# Recognition of a *Strongylus vulgaris* ShKT protein by a minibinder

The target was the ShKT domain-containing protein of *Strongylus vulgaris*.

Target sequence: MMSLLLFAILLGSSLAQQAPVDNNCTDAQLKYDATAVNCEDKLSGTECENIFGKTKAEVGKDAKDREAKCFLTADKKQTSDQVKRFAILVCPKTCGFCCQTPEYNCENNHDARIDCSRVTTDMCKDSLWKPILSKDCPKTCGLCLEGVVRMATFV

Starting minibinder: NELEEIDKLKDELLKYNPSEEFKEKLNKFKDFFKKNGPTGATAKSFKKALEILIDYKKTGDLEKLLIELEENFTEEEIIVIIKAFAYLLQ

In silico complex, binder last:
Amino acid sequence: MMSLLLFAILLGSSLAQQAPVDNNCTDAQLKYDATAVNCEDKLSGTECENIFGKTKAEVGKDAKDREAKCFLTADKKQTSDQVKRFAILVCPKTCGFCCQTPEYNCENNHDARIDCSRVTTDMCKDSLWKPILSKDCPKTCGLCLEGVVRMATFV
Amino acid sequence: NELEEIDKLKDELLKYNPSEEFKEKLNKFKDFFKKNGPTGATAKSFKKALEILIDYKKTGDLEKLLIELEENFTEEEIIVIIKAFAYLLQ
Repeated sequence: MMSLLLFAILLGSSLAQQAPVDNNCTDAQLKYDATAVNCEDKLSGTECENIFGKTKAEVGKDAKDREAKCFLTADKKQTSDQVKRFAILVCPKTCGFCCQTPEYNCENNHDARIDCSRVTTDMCKDSLWKPILSKDCPKTCGLCLEGVVRMATFV
Repeated sequence: NELEEIDKLKDELLKYNPSEEFKEKLNKFKDFFKKNGPTGATAKSFKKALEILIDYKKTGDLEKLLIELEENFTEEEIIVIIKAFAYLLQ
């Protein structure tokens, strides 16, 4: 009991030498899912590459490969909330943080009447679908700041 | 004289990137604040952005840069600043 706890502490100290990982916007296998990249960057692709690096988040790629400049201190030893907020602000798609932008940072309706995985980008923008999807699939469509979020807050 | 101080700060930043592209970005940045800032505060806002960026180039402290930008500017203004100065952040 005491030896196992001491062993776990020593392993934790050894693991503290490794660069931190951010597994937000991933599936159960820690691969980027569609919510990692379902928004647009505010900067150009070239501008985002220059700031954050050339490894873009892609569906099915491992989140352990997320560019350190998206969420770590310059020495890569610690996470930085300021750096991550900046990545989310200017290059959320490149960094694989779309699910953490204000427009995408909510949950789809647990009782959604439609299958949110079948919703297309065109449906999210369609004037007839958008009112339905803002209630049923706001995370999928980037409608978290629309009526669903406000209704859930006030209702 | 805010305009004279602004020109000195622009010249200091150009030492880090003297390209014509960066000069154009500095001019577009100045034009943004002329159009969108409060009349009496426009020169002060532009000066403050340049001071924060120069401090970043001197210290290399990205987190301090981001904290100071968040304290002084809206998110829309920060995006404009970063578009103008992306080369300094690489």

All structures and outcomes here were predicted by computation, and none was measured experimentally.

## Step 1. L62E, I79Y and L89I

In binder helix 5, I79 lay against target K42 and L89, and the binder's own L89 met target I51. L62, in helix 4, had no steady partner. Taken together, L62E, I79Y and L89I were predicted to disfavor binding strongly. No reliable pose emerged. The tyrosine may have fitted poorly, but its effect was not isolated.

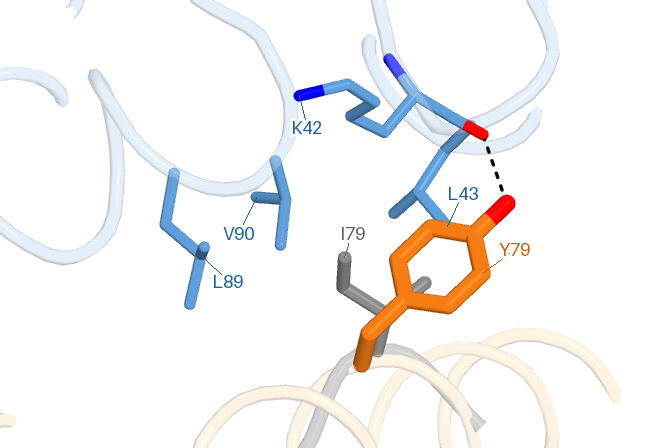
Binder I79Y with target K42, L43, L89 and V90, showing the old side chain in gray, the new in orange and target residues in blue. Only one of the repeated predictions is pictured each time, with dashes for its possible hydrogen bonds; the text follows the consensus of the predictions, so the two can differ.

## Step 2. L66W, I78D and A86I

The starting binder was changed by L66W, I78D and A86I. Its L66, in helix 4, had touched target Q82, V83 and F86, while I78 and A86, in helix 5, met target L89 and I51 respectively. Severe predicted impairment followed. The binder could not be placed confidently, perhaps because of crowding or a charge beside the target leucine.

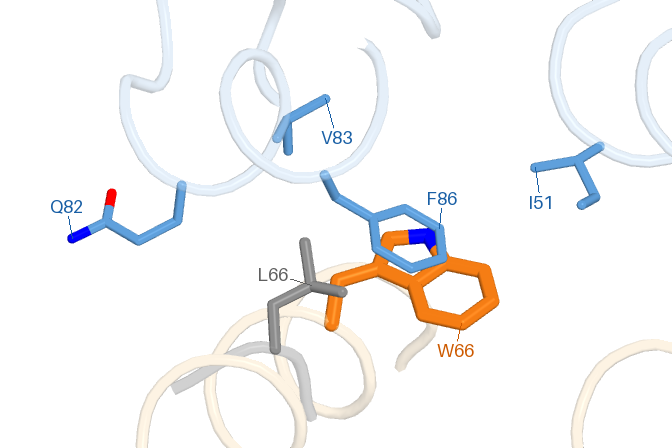
Binder L66W with target I51, Q82, V83 and F86.

## Step 3. L66V and E75W

L66V shortened the side chain facing target Q82, V83 and F86, and E75W enlarged a helix 5 neighbor of target L89. The computed call was unfavorable. In a shifted pose, V66 lost target V83, while W75 reached target R85, F86 and L89. Broader aromatic contact apparently did not compensate for the rearrangement.

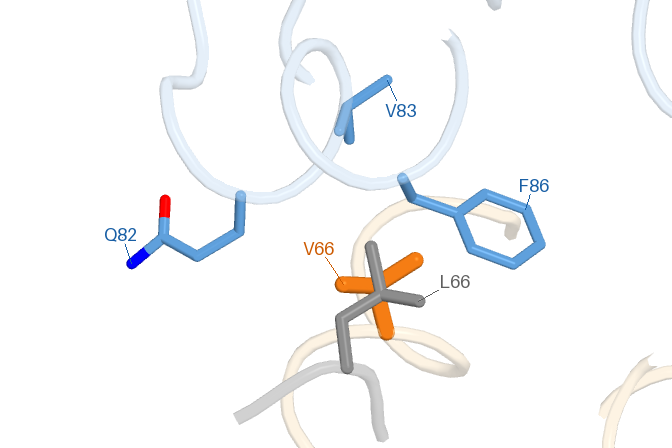
Binder L66V with target Q82, V83 and F86.

## Step 4. L66G, E75D and I79M

L66G removed that same leucine side chain, while E75D and I79M altered residues resting on target L89. Together they appeared, in the model, to disfavor binding strongly. G66 only grazed target F86, although D75 and M79 kept their partners and M79 added target V90. Lost packing and glycine's weak helix propensity were plausible causes.

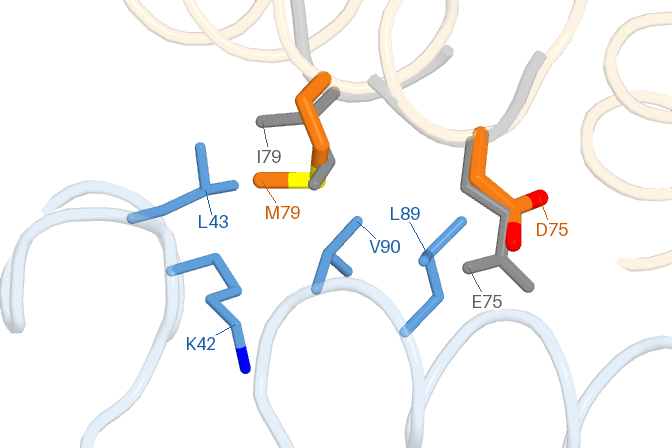
Binder I79M and E75D with target K42, L43, L89 and V90.

## Step 5. I79R and Q90E

The binder received I79R, beside target K42 and L89, and Q90E, at the terminal residue touching target N50. Predicted binding was greatly impaired. No dependable pose remained. Arginine may have been repelled by the target lysine while covering the leucine poorly.

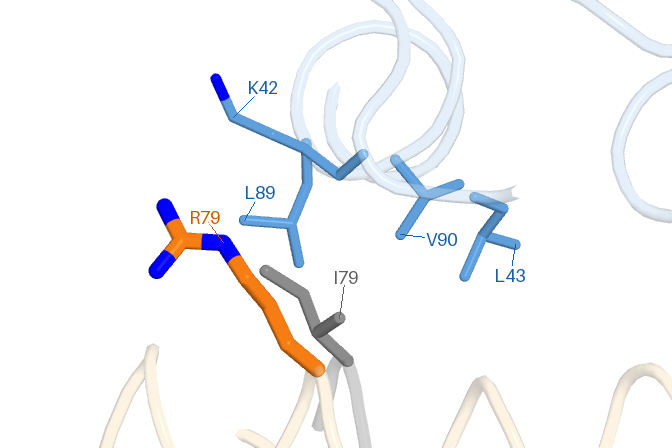
Binder I79R with target K42, L43, L89 and V90.

## Step 6. E75A, I79K and K83E

E75A, I79K and K83E were evaluated along the helix 5 face that met target L89, K42 and L43. The prediction was strongly unfavorable. Without a trustworthy pose the cause was uncertain, though lysine at 79 would again have brought like charge near target K42.

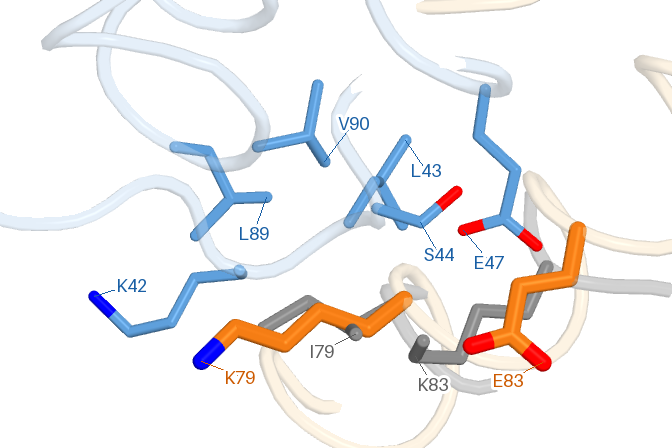
Binder I79K and K83E, laid onto the earlier pose, with target K42, L43, S44, E47, L89 and V90.

## Step 7. I79L and I82E

I79L moved a side-chain branch beside target K42 and L89, and I82E replaced a helix 5 residue contacting target L43 and F86. As a pair, they were predicted to disfavor binding heavily. The complex had no well-defined arrangement. Burying a carboxylate between hydrophobic side chains seemed the likelier liability.

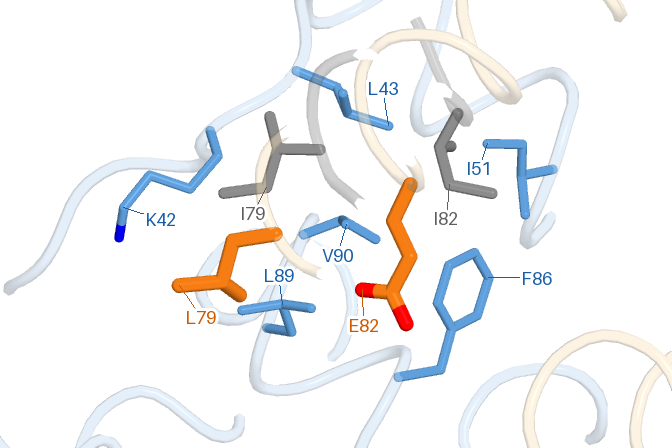
Binder I79L and I82E, laid onto the earlier pose, with target K42, L43, I51, F86, L89 and V90.

## Step 8. I67T and E70S

Helix 4 was changed by I67T and E70S. I67 had leaned on target Q82, and E70 had formed a salt bridge with target R85. The modelled result was impairment, leaving the starting design as the current lead. The pose shifted, with T67 hydrogen-bonding to target Q82 and S70 merely brushing it. The new bond probably could not repay the lost charge pair.

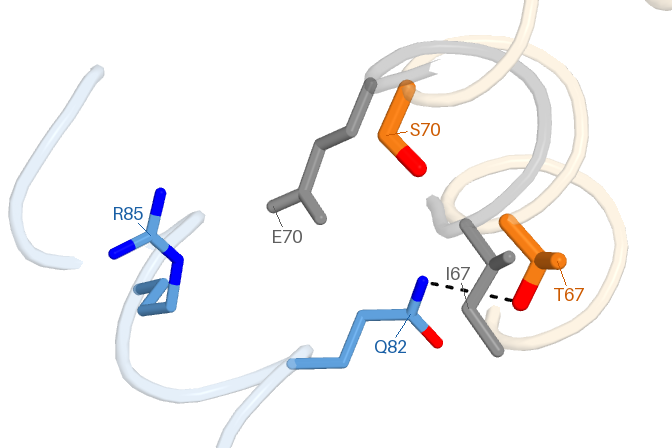
Binder E70S and I67T with target Q82 and R85.

## Step 9. K57I and L66Y

K57I, at a helix 3 position without steady target contact, was evaluated with L66Y, opposite target Q82, V83 and F86. The computed call was favorable, and this variant became the current lead. Y66 lay against target Q82, R85 and F86, while I57 still had no steady partner. Binder L62 took over from binder L89 against target I51, and E63 reached target V83. Tyrosine's flat ring may have suited the phenylalanine and arginine without tryptophan's bulk, although K57I could also have contributed.

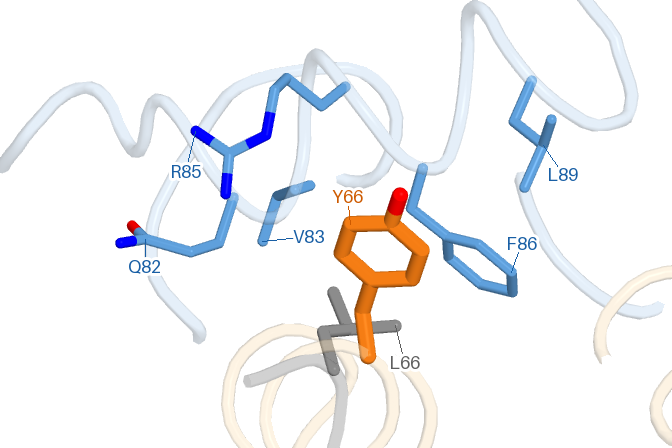
Binder L66Y with target Q82, V83, R85, F86 and L89.

## Step 10. T42S and I78Q

In the current lead, helix 3 residue T42 had no lasting contact, and I78 touched target L89. Jointly, T42S and I78Q appeared to disfavor predicted binding. Q78 kept its partner, but Y66 lost target Q82 and R85, and L62 lost target I51. The cost may therefore have arisen indirectly, along helix 4.

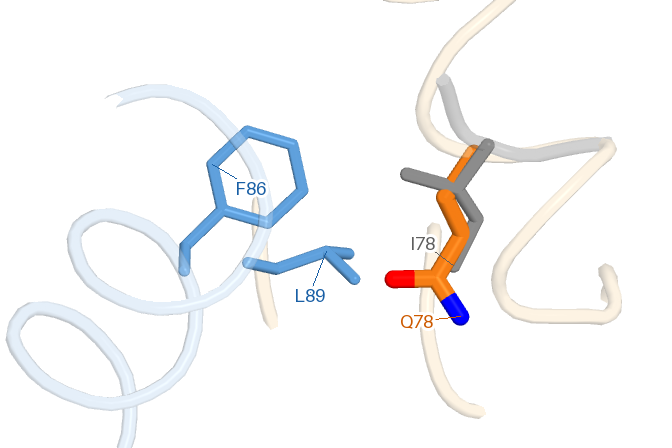
Binder I78Q with target F86 and L89.

## Step 11. I67Q and E70Y

I67Q and E70Y changed the binder's contact with target Q82 and its salt bridge to target R85. Weaker binding was predicted. Q67 retained its partner, Y70 spread over target R85, F86 and L89, and binder E75 took up the bridge. However, Y66 lost target R85 and I82 lost target L43, suggesting that the added ring disturbed existing packing.

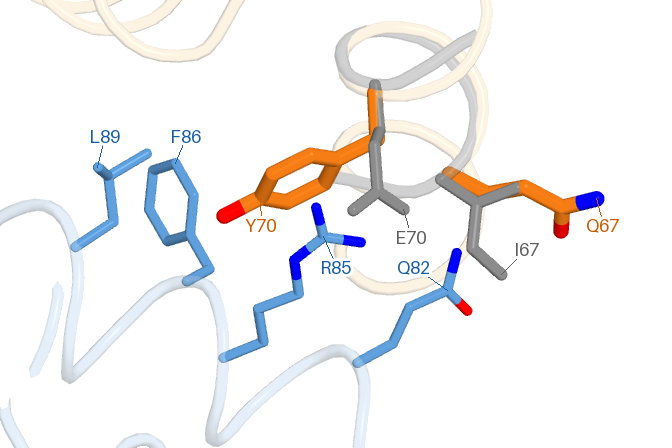
Binder E70Y and I67Q with target Q82, R85, F86 and L89.

## Step 12. L62F and Q90E

L62F and Q90E were evaluated together. In the current lead, L62 sat against target I51, F52 and K69, while Q90 had no steady partner. The prediction was unfavorable. F62 kept target K69 but exchanged the others for target A74 and V83, and E90 stayed unengaged. The ring possibly did not fit where leucine had.

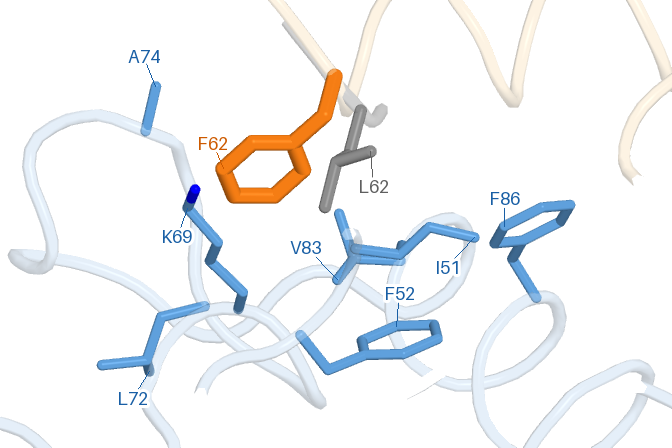
Binder L62F with target I51, F52, K69, A74 and V83.

## Step 13. L65K and E75V

Binder L65, in helix 4, touched target F86, and E75 touched target L89. In combination, L65K and E75V were computed to disfavor binding strongly. No convincing pose was found. Charge beside the target's aromatic ring may have been costly, as may valine's poorer fit to a helix.

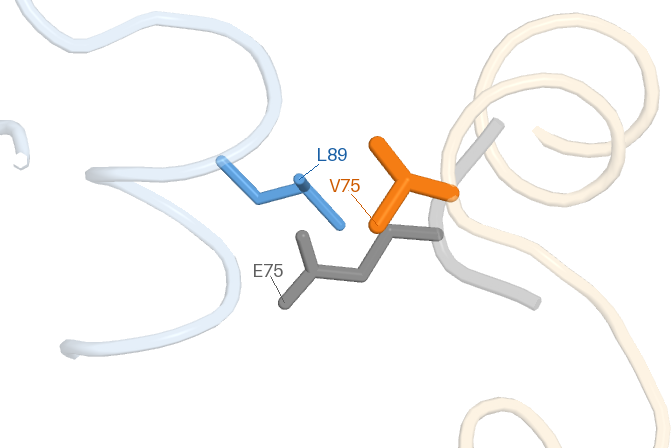
Binder E75V with target L89.

## Step 14. K25F and Y66L

The binder was changed by K25F, at a helix 2 position without steady contact, and Y66L, which removed the ring facing target Q82, R85 and F86. A large predicted impairment followed. L66 met target Q82, V83 and F86, and F25 found no partner. I78 lost target L89, and K83 lost a hydrogen bond to the backbone of target K42. This was consistent with a preference for tyrosine, though K25F might have shared responsibility.

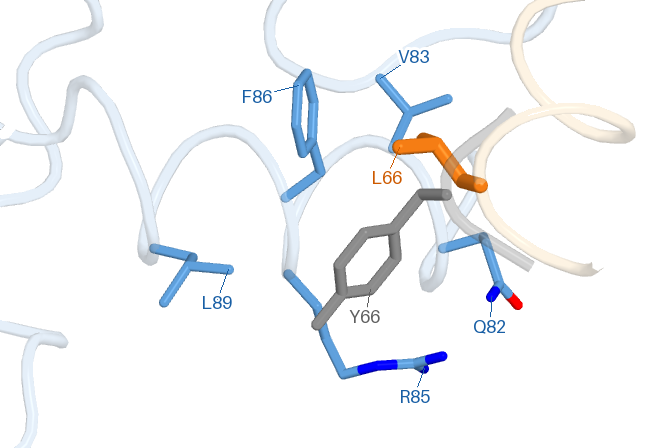
Binder Y66L with target Q82, V83, R85, F86 and L89.

## Step 15. S45K, I78Q and I82G

S45K, I78Q and I82G were evaluated as a set. S45, in helix 3, had no steady partner, I78 met target L89, and I82 met target L43 and F86. The modelled call was favorable, and all three replacements entered the current lead.

K45 remained unengaged, Q78 kept its partner, and G82 only skimmed target L43, I51 and F86. Binder K25 gained a salt bridge to target E47, L69 reached target F86, and Y66 exchanged target R85 for V83. L62 and E63 lost target I51 and V83 respectively. Removing bulk at 82 may have let the helices settle differently, but no replacement could be credited alone, and I78Q had accompanied a loss in step 10.

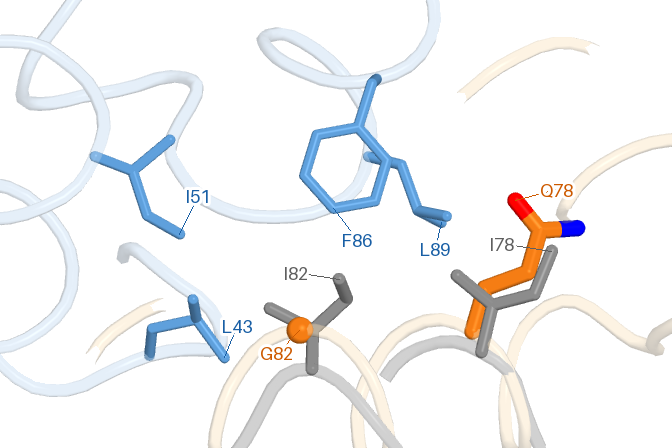
Binder I82G and I78Q with target L43, I51, F86 and L89.

## Step 16. E70P, E75D and Q90M

Binder E70 paired with target R85, E75 rested on target L89, and Q90 scarcely reached target N50. Taken together, E70P, E75D and Q90M were predicted to disfavor binding strongly. D75 and M90 kept similar contacts, but P70 offered target R85 only a backbone hydrogen bond. The pose shifted, separating K25 from target E47 and Y66 from target V83 and F86. Besides removing a charge, proline may have distorted helix 4.

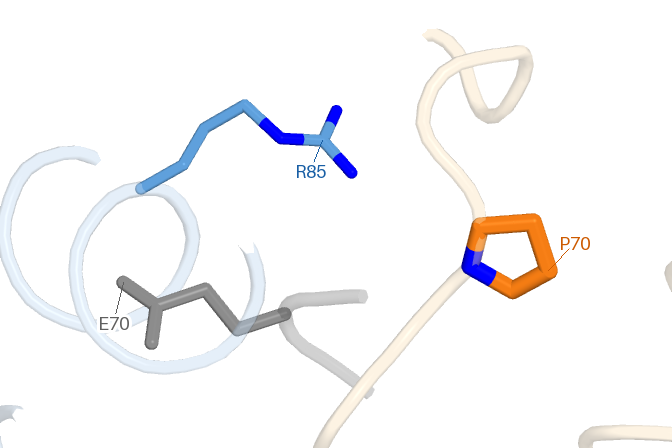
Binder E70P with target R85, the old binder laid onto the new pose.

## What the target wants from a binder

The best design came from step 15 and carried S45K, K57I, L66Y, I78Q and I82G. Its predicted binding was far better than the starting design's, and its interface was modelled with confidence.

Final sequence: NELEEIDKLKDELLKYNPSEEFKEKLNKFKDFFKKNGPTGATAKKFKKALEILIDYIKTGDLEKLYIELEENFTEEEQIVIGKAFAYLLQ

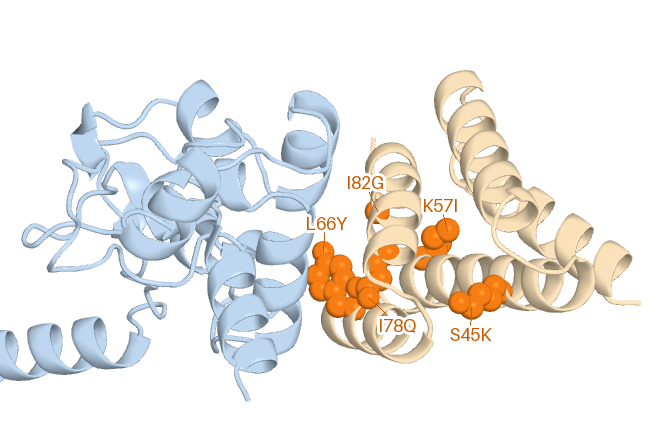
The final complex, with the target pale blue, the binder pale orange and side chains differing from the start as orange spheres.

On binder helix 4, the predictions favored tyrosine at 66 and leucine at 69 against target F86, with isoleucine at 67 on target Q82. Glutamates flanked this patch, E63 hydrogen-bonding to target S80 and E70 pairing with target R85.

On helix 5, they favored retaining E75 and I79 against target L89, while glutamine at 78 and glycine at 82 were accepted in combination. Binder F85, A86 and L89 gave target I51 a hydrophobic cover. Lysines at 25 and 83 complemented target E47, which binder Y87 also touched.

The predictions disfavored designs that removed E70, shrank residue 66 or made it tryptophan, or put charge at 65, 78, 79 or 82. Extra aromatic bulk at 62, 70, 75 or 79 also accompanied losses. Because every step combined replacements, these preferences at individual positions remained inferences.